Nanobody substitutions against a Micrococcales SH3 domain-containing protein

The site on this SH3 domain-containing protein from Micrococcales poses a mixed chemical problem. Its strands and loops place aromatic rings, small side chains and charges of both signs close together, so a binder has to cover nonpolar surface without stranding the polar groups beside it. All structures and outcomes here come from a structure prediction model, not from measurement, and real binding may differ.

Target sequence: MRAQLTADHEVPDRAPLTVRPGDPVTVGDRDTEWPAFVFITAVNGCGWVPARHVDIDGAAGIVRTGYDTTELAARAGDVVELVAEDVESGWSWCRDAAGREGWVPNRVLARD

Starting nanobody: QVQLVESGGGLVQAGGSLRLSCAASGYISSNTAFGWFRQAPGKEREGVAAMLVGSDVPLYADSVKGRFTISRDKGKNTVYLQMDSLKPEDTATYYCAATDPDHPRGNFAQWGQGTQVTVSS

Backbone model:
């Protein structure tokens, strides 16, 4: 399925985090803008992952479902392939014409 | 933004101990994470230990569990890495790192200059 961006999506030049099932993490606050997300720290990095991906026990957690925090930079008017939509988080995993992949907010995507 | 200064590195014989310190200055919140990383020559940098300020729950790489302890002195804004039972393979430059609480979707963004740990046999 294809979509066109209605606004730019800029990604800070920072390392993404990948977590795998079974990874131990610490669990911080929920994100105020994106309430499905919780801040986690792993030994190799930190970032925001959907809370449903983590088995949370207070300030500790174990990753249940893997997650890649990579975002896809794109400009208004760019066309991308929608690979997977995450309605709960409000983001979609997209692929651009160069084959690069990453998350894009649904609010800047126009389908069909 | 957080500024980080490491100290405590040096030369030690195998089986010995060192305590690394990381003095942190600037804004620190419950979403600030601290990490210790290391990089040996010719190898990729790897995470060694980490903790989130709000929880003080430590995490460790498998290679250092039971030998290294991360801790924090809230009163001094200092993060420590106690390294016991040191092995030659622990030889590396050790870096302290922190997240930037003003960039909540970011990873570790603030880095110290590093301190050398050399473990001789």
């Amino acid at each position: 399925m294809r979509a066109q961006l209605t606004a730019d999506h800029e990604v800070p030049d920072r390392a993404p985090l990948t977590v795998r099932p079974g990874d131990p993490v610490t669990v911080g606050d929920r994100d105020t803008e994106w309430p499905a997300f919780v801040f986690i720290t792993a030994v190799n990095g930190c970032g925001w992952v959907p809370a449903r991906h983590v088995d949370i026990d207070g300030a500790a957690g174990i990753v249940r479902t893997g997650y890649d925090t990579t975002e896809l930079a794109a400009r208004a008017g760019d066309v991308v392939e929608l690979v997977a939509e995450d309605v709960e988080s409000g983001w979609s995993w997209c692929r651009d014409a160069a084959g690069r992949e990453g998350w894009v907010p649904n609010r800047v995507l126009a389908r069909d | 933004q957080v500024q980080l200064v490491e100290s405590g590195g040096g030369l030690v014989q195998a089986g010995g101990s060192l305590r690394l310190s990381c003095a942190a200055s600037g804004y620190i919140s419950s979403n600030t994470a601290f990490g210790w990383f290391r990089q040996a020559p010719g190898k990729e940098r790897e995470g060694v230990a980490a903790m989130l300020v709000g929880s003080d729950v430590p995490l460790y790489a498998d290679s250092v569990k039971g030998r290294f302890t991360i801790s924090r002195d809230k009163g001094k804004n200092t993060v420590y890495l106690q390294m016991d039972s040191l092995k030659p393979e622990d030889t590396a430059t050790y870096y302290c790192a922190a997240t930037d609480p003003d960039h909540p979707r970011g990873n570790f963004a603030q880095w110290g200059q590093g301190t050398q740990v050399t473990v001789s046999s």

Residues are numbered sequentially along each chain, not by an antibody scheme. At the start, the binder's CDR2 lies against the target's Pro24 to Thr26, Phe39 and Ala42, while CDR3 meets Gly45, Cys46 and Trp48. CDR1 touches target Asp29, and framework Phe37 rests on target Asn44. Each design is compared with the baseline, the best design up to that point.

1. R105Q on the target: probably a large impairment in predicted binding. In CDR3, the binder's Arg105 forms a salt bridge with target Asp31 and lies against Trp48. Glutamine is shorter and uncharged, and with it the model cannot place the binder reliably. Arginine's reach, charge or both may help position the loop. The starting design remains the baseline.

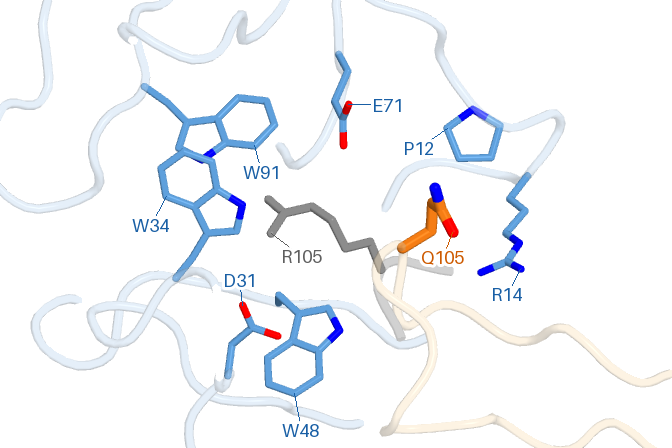
R105Q near target Asp31, Trp48 and Glu71, with the old side chain gray, the new one orange and target residues blue. Throughout, dashed lines are the polar contacts of just the one model drawn; only those that persist from model to model count as bonds in the text.

2. With L52I+A109D, the binder is predicted to bind the target more tightly. In CDR2, Leu52 touches target Phe39, whereas the branched Ile52 also reaches Thr26, Val27, Ile40 and Thr41. In CDR3, Ala109 only grazes target Arg14, while Asp109 forms a salt bridge with it. The binder's Val57 gains a backbone hydrogen bond to target Thr26, and its Arg105 loses the bridge to Asp31, so that particular pairing seems dispensable. Either substitution could account for the gain, and both enter the baseline.

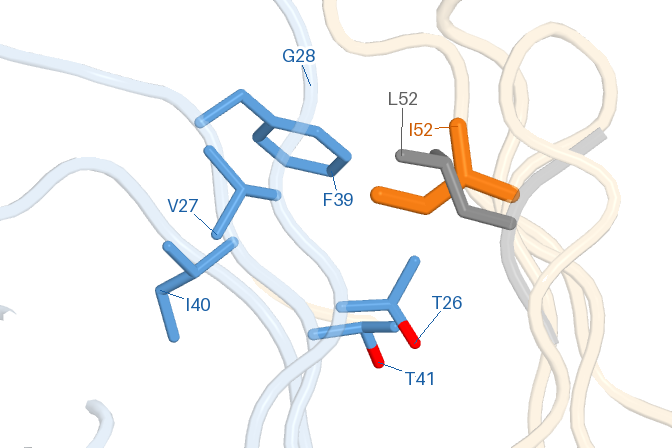
L52I beside target Thr26, Val27, Phe39 and Thr41.

3. The P104S variant is expected to bind the target more strongly than the baseline. The binder's Pro104, in CDR3, has no stable target contact at this stage, and Ser104 hydrogen-bonds to target Arg14. Binder Pro101 also settles against target Trp48, and Arg105 finds a new salt-bridge partner in target Glu71. Serine offers a hydroxyl and frees the backbone from proline's ring, either of which may improve the loop's fit. It is carried forward.

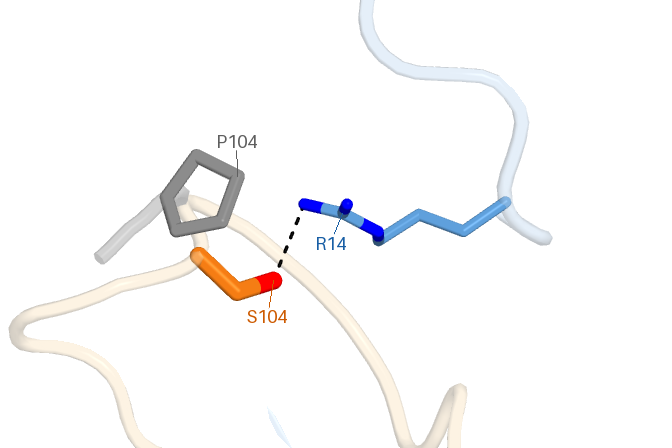
P104S beside target Arg14.

4. L59E+P101I+G106W+F108M on the target: a large predicted impairment. No reliable binding arrangement emerges. In the baseline, the binder's Leu59 covers target Pro24, Val25, Thr26 and Ala42, Pro101 meets Phe39 and Trp48, and Phe108 lies on Gly45 and Cys46. Glutamate brings charge to a mostly nonpolar patch, and tryptophan may crowd the spot where binder Gly106 skims the target. No single cause can be isolated, and none of the substitutions is kept.

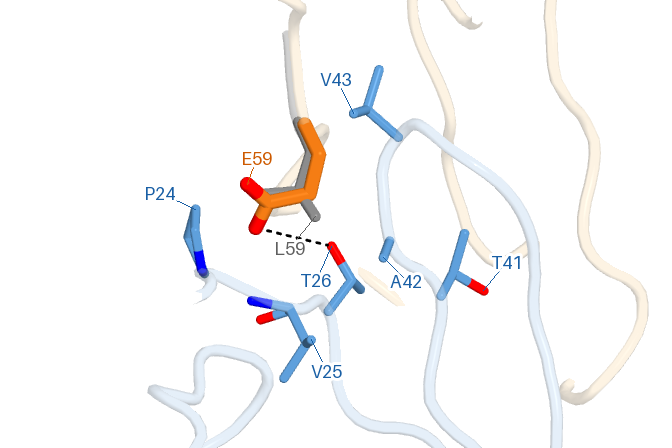
L59E with target Pro24, Val25, Thr26 and Ala42.

5. With P58T, the modelled binder appears to hold the target less tightly. Pro58 in the binder's CDR2 merely brushes target Thr26, and Thr58 makes no lasting contact. The losses lie elsewhere: binder Val57 trades its backbone hydrogen bond to Thr26 for packing, and Pro101 leaves target Phe39 and Trp48. Proline may act indirectly by holding the backbone in shape. The baseline stands.

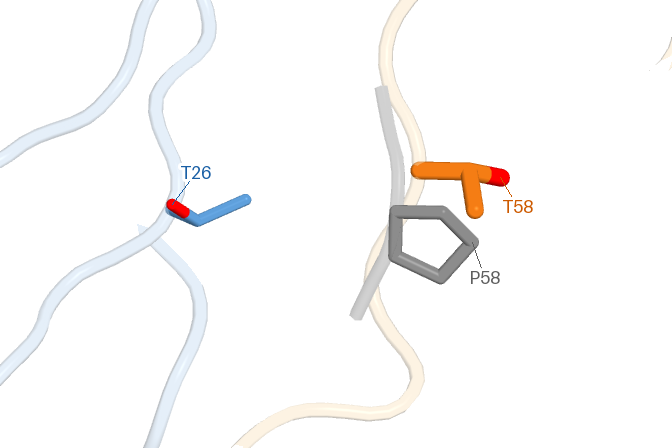
P58T near target Thr26.

6. The I52K+L59N+S104G+N107K variant is predicted to bind far less strongly than the baseline. The model finds no dependable placement for it. Binder Ile52 and Leu59 become charged and polar, respectively, where they cover the target's strands, and Gly104 lacks the hydroxyl that serine offers target Arg14. Lysine also replaces binder Asn107, whose compact amide hydrogen-bonds to the target backbone at Ala15, Pro16 and Cys46. Any of these changes could be responsible, and all are dropped.

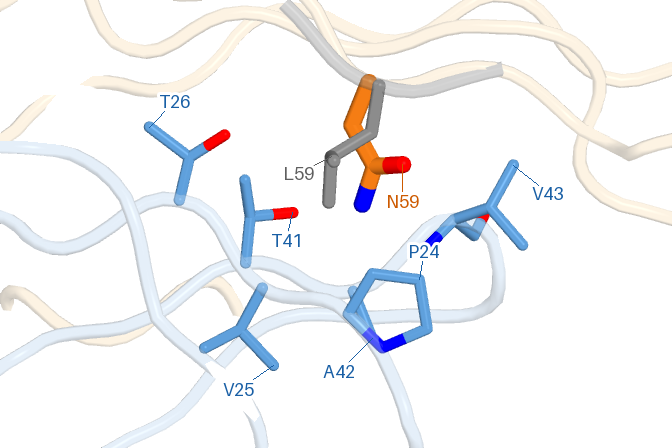
L59N, with the variant laid onto the earlier design's pose, near target Pro24, Val25, Thr26 and Ala42.

7. D109W on the target: probably a severe impairment, as modelled. The binder's Asp109 packs against target Arg14 and pairs with its charge, while Trp109 finds no consistent partner. Binder Arg105 gains contact with target Trp48, which does not compensate. Tryptophan can stack on arginine, but it does not do so here, perhaps because the ring is too bulky for this position. Asp109 stays.

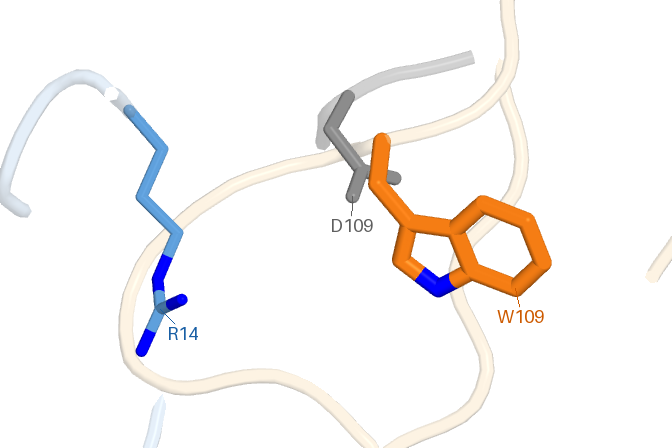
D109W beside target Arg14.

8. With N31S+P58T+T99V+F108Y, the binder is expected to bind more tightly. In CDR1, Ser31 hydrogen-bonds to target Asp29, which Asn31 only rests against. In CDR3, Val99 packs against target Phe39 and Cys46, which Thr99 scarcely reaches; replacing a hydroxyl with a methyl plausibly suits that nonpolar surface. Tyr108 keeps phenylalanine's place on target Gly45 and Cys46. Thr58 again makes no stable contact, Val57 again loses its backbone hydrogen bond, and binder Asp102 ends up near the like charge of target Asp29. Since P58T is unfavorable alone, the gain probably comes from among the other substitutions, but the whole set enters the baseline.

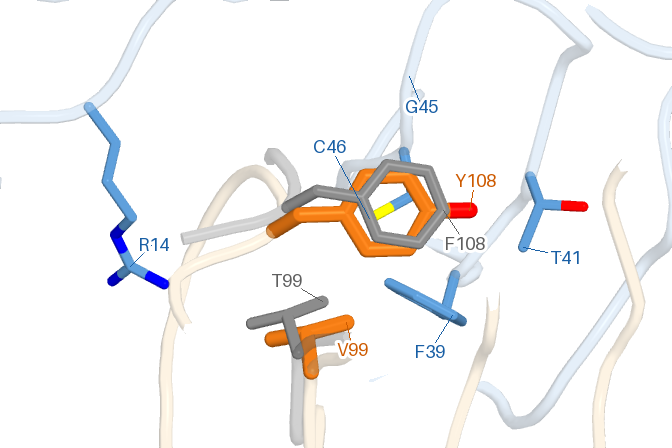
F108Y and T99V with target Phe39, Gly45 and Cys46.

9. It seems from the prediction that the I52T+S55R+R105Y+Y108T variant binds much less strongly than the baseline. The binder shifts on the target. Its Thr52 keeps target Thr26 but gives up Phe39 and Thr41, and Tyr105 loses arginine's links to target Arg14 and Glu71. Thr108 leaves target Gly45 and Cys46 and only grazes Ala15. Arg55, in CDR2, sits more firmly on target Ala59 than serine does, a small return against losses in both loops. The baseline is unchanged.

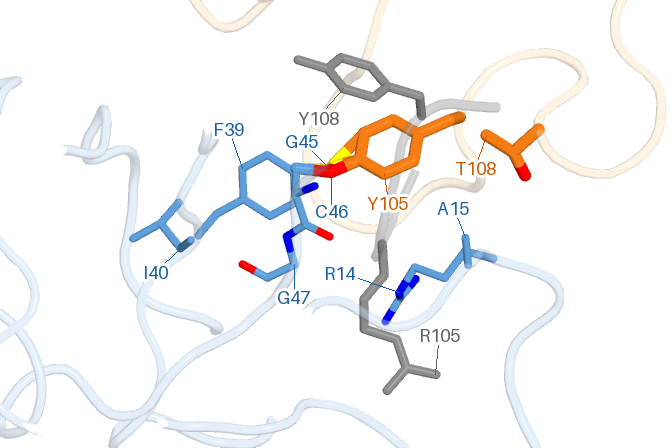
R105Y and Y108T, with the old binder laid onto the new pose, near target Arg14, Ala15, Gly45 and Cys46.

10. L59R+P101K+G106K+N107R on the target: a large expected impairment. The model cannot settle on a complex. Long, positive side chains replace the binder's nonpolar Leu59 and Pro101, its closely fitted Gly106 and its hydrogen-bonding Asn107. Crowding, buried charge and repulsion from target Arg14 are all plausible but cannot be separated. None of these substitutions is retained.

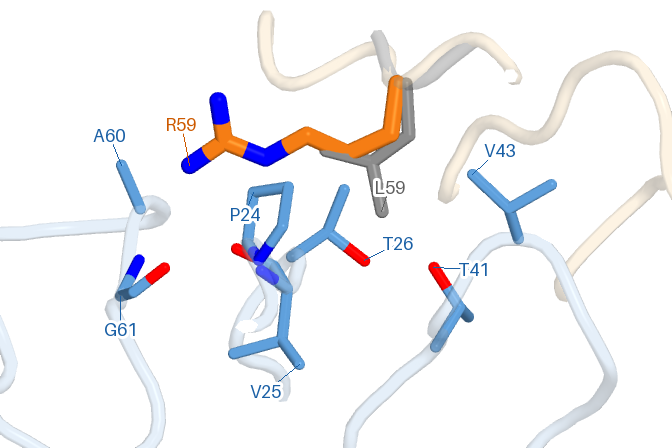
L59R, with the variant laid onto the earlier design's pose, near target Pro24, Val25 and Thr26.

11. With S55K+L59I, the binder is predicted to bind about as tightly. Where binder Ser55 just brushes target Ala59, Lys55 lies along Thr26, Gly28 and Ala59 and forms a salt bridge with Asp29. However, binder Ser31 loses its hydrogen bond to that same aspartate, so one interaction may simply replace another. Ile59 keeps target Pro24, Val25 and Ala42 but not Thr26, where binder Val57 regains its backbone hydrogen bond. The pair is not adopted.

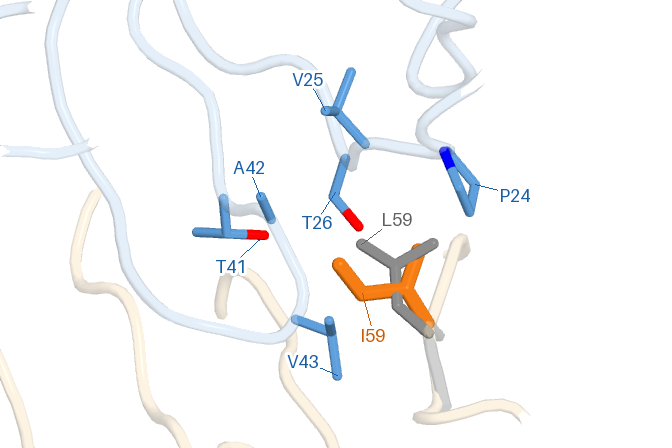
L59I with target Pro24, Val25, Thr26 and Ala42.

12. The L59I variant seems, as computed, to bind about as strongly as the baseline. The binder's Ile59 covers target Pro24, Val25, Thr26 and Ala42 just as leucine does, so this patch appears to accept either aliphatic shape. The result also suggests that S55K adds little in the previous design, despite its salt bridge. Leu59 remains.

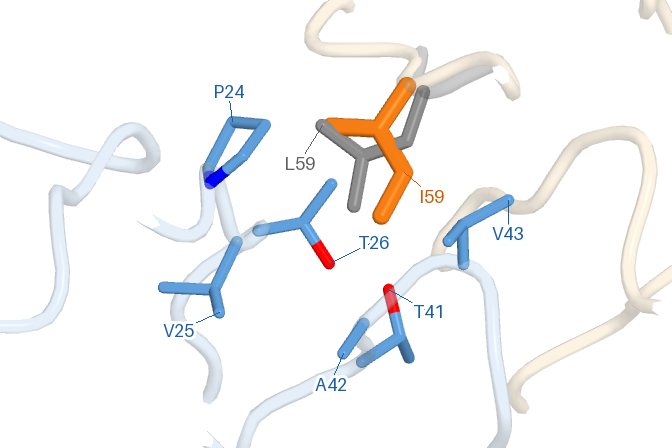
L59I alone, beside target Pro24, Val25, Thr26 and Ala42.

13. I52Y+V57F+Y108Q+D109Y on the target: probably a major impairment in modelled binding. The binder moves to a different position. Its Tyr52 leaves target Phe39 and Thr41 for Gly28 and Ala59, and Phe57 exchanges target Ala59 for Val25. Gln108 hydrogen-bonds to the backbone of target Asp13, while Tyr109 abandons Arg14 and takes over Gly45 and Cys46. Binder Asn107 loses its bond to target Ala15. The added rings may be too large for the original fit, and the set is rejected.

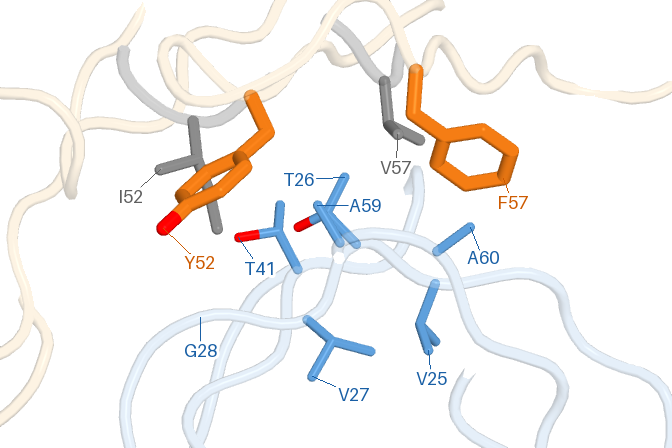
I52Y and V57F near target Val25, Thr26, Gly28 and Ala59.

14. With D109S, the binder appears in the model to bind about as tightly. Ser109 still rests against target Arg14 but forms no salt bridge, and binder Arg105 gains a hydrogen bond to the backbone of target Glu10 and packing against Glu71. Negative charge at position 109 therefore seems optional, and the tryptophan result in design 7 probably reflects more than a lost salt bridge. The baseline keeps Asp109.

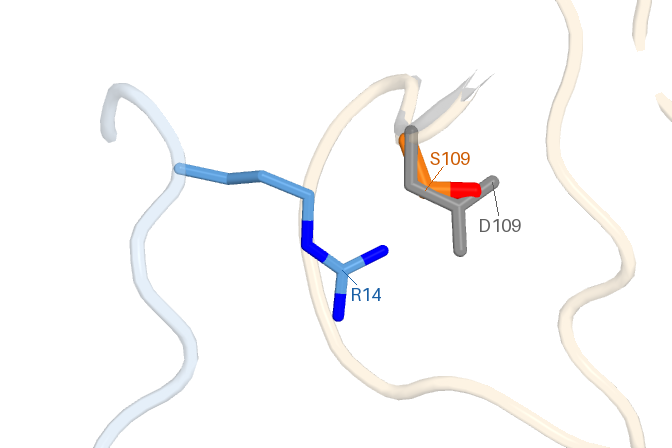
D109S beside target Arg14.

15. The Y108V variant is expected to bind far less strongly than the baseline. The binder's Tyr108 lies on target Gly45 and Cys46, whereas Val108 holds no stable contact. Neighboring Asn107 loses its hydrogen bonds to the target backbone at Ala15 and Cys46, along with its packing on Gly45, and binder Arg105 ends up near the like charge of target Arg14. Glycine leaves a flat surface suited to a ring, and that contact probably supports the surrounding loop. Tyr108 stays.

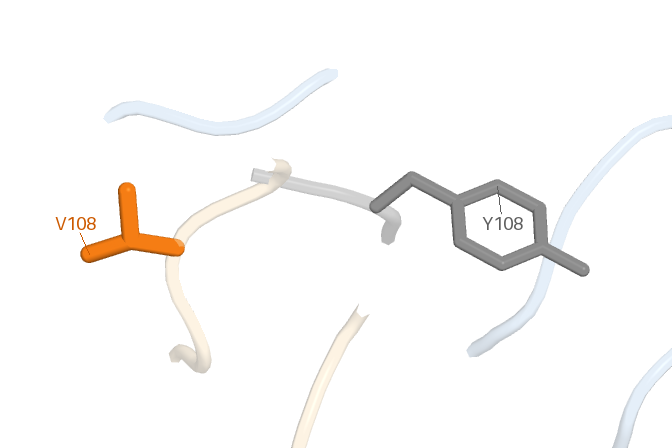
Y108V, with the old binder laid onto the new pose and no target residue close enough to be drawn.

16. V57I+V99T+S104P+D109A on the target: a large computed impairment. Binder Ile57 keeps valine's contacts with target Thr26, Ala59 and Ala60, while the other substitutions restore starting residues. Thr99 loses target Phe39 and only skims Cys46, and Pro104 and Ala109 both let go of target Arg14. Binder Ala33 and Ile52 also lose Phe39. This fits the earlier gains at these positions without ranking them, and the baseline holds.

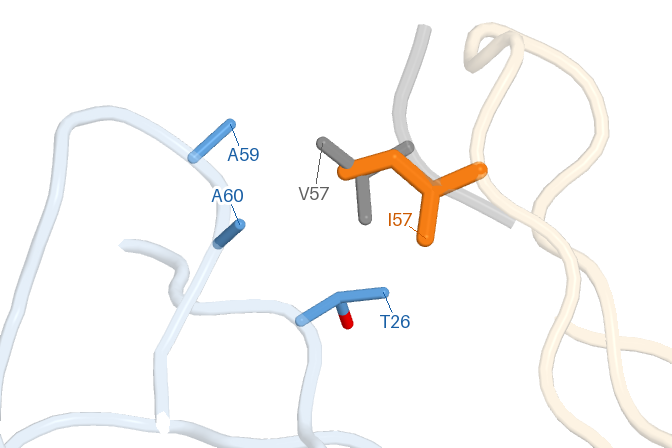
V57I with target Thr26, Ala59 and Ala60.

17. With R105L+G106F, the binder is predicted to bind much less tightly. Its Leu105 reaches target Trp48 and Trp91 but lacks arginine's salt bridge to Glu71 and backbone hydrogen bond to Arg14. Phe106 packs against target Pro12 and Arg14, whereas glycine sits lightly among Arg14, Phe39 and Cys46 to Trp48. The new nonpolar contacts apparently do not repay the lost polar ones or the added bulk. Neither substitution is kept.

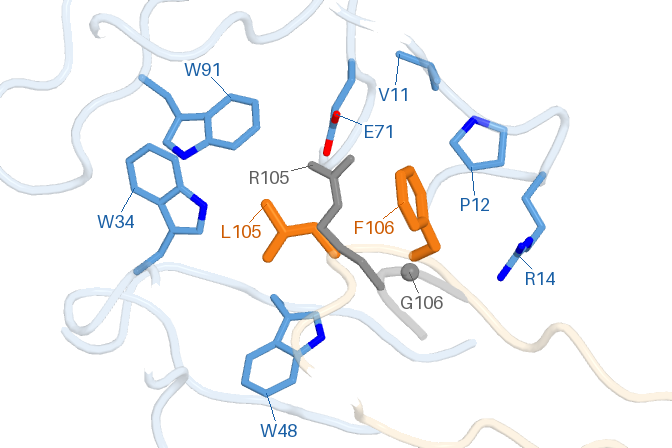
R105L and G106F near target Pro12, Arg14, Trp48, Glu71 and Trp91.

18. It seems that the S31R+A33V+S104Q+D109G variant, as modelled, binds far less strongly than the baseline. In CDR1, Arg31 replaces serine's hydrogen bond to target Asp29 with a salt bridge, and Val33 touches target Thr41 where alanine touches Phe39. Binder Ile52 loses Phe39 too. At target Arg14, Gln104 packs without serine's hydrogen bond and Gly109 hardly makes contact. Weaker contact with Phe39 and Arg14 may outweigh the new charge pair. The set is dropped.

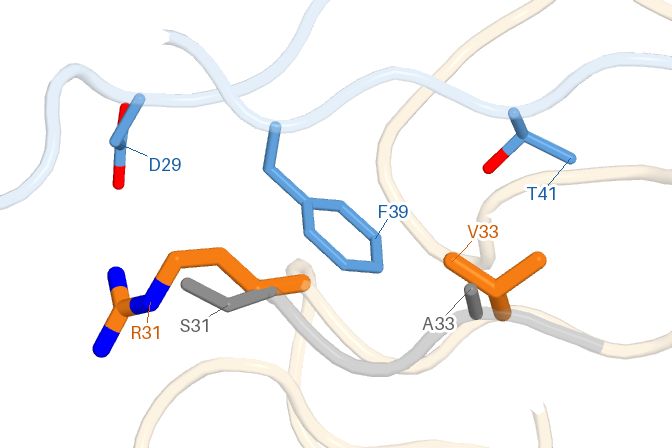
A33V and S31R with target Asp29, Phe39 and Thr41.

The best design overall is design 8, which carries N31S+L52I+P58T+T99V+P104S+F108Y+A109D relative to the start. It is predicted to bind far better than the starting nanobody, and the model is confident in its interface.

Final nanobody: QVQLVESGGGLVQAGGSLRLSCAASGYISSSTAFGWFRQAPGKEREGVAAMIVGSDVTLYADSVKGRFTISRDKGKNTVYLQMDSLKPEDTATYYCAAVDPDHSRGNYDQWGQGTQVTVSS

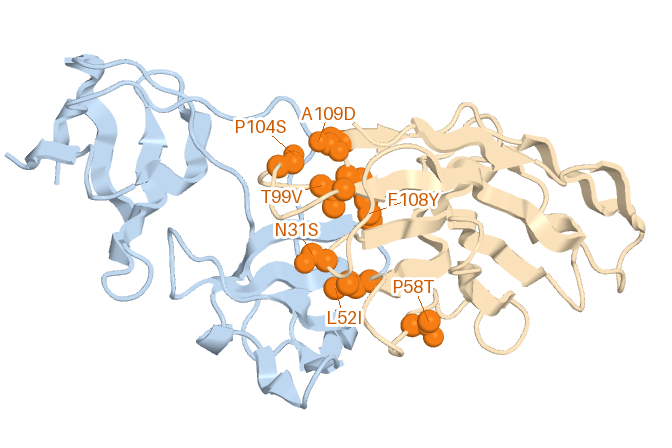
The whole final complex, with the target pale blue, the binder pale orange and side chains that differ from the start as orange spheres.

On the target's strands, the predictions favor modest nonpolar side chains. Binder Ile52, Val99, Pro101 and Ala33 gather around target Phe39, Val57 covers target Thr26, Ala59 and Ala60, and either leucine or isoleucine at binder position 59 suits the Pro24 patch. Target Gly45 and Cys46 appear to want an aromatic ring at binder position 108, next to the Asn107 that bonds to the target backbone.

Around target Arg14 and Glu71, they favor polar CDR3 residues: serine at 104, arginine at 105, and a small polar residue such as aspartate or serine at 109. Binder Ser31 supplies a hydrogen bond to target Asp29, while adding a salt bridge there brings no net gain in the combinations tried. Thr58 is present in the best design, but proline is favored when that position is changed alone.

The clearest things to avoid are glutamine at binder position 105, valine at 108 and tryptophan at 109, each predicted to be very costly by itself. Charge at 52, 59 or 101, bulk at 106 and replacement of Asn107 also look unfavorable, though the evidence for those comes only from combined substitutions.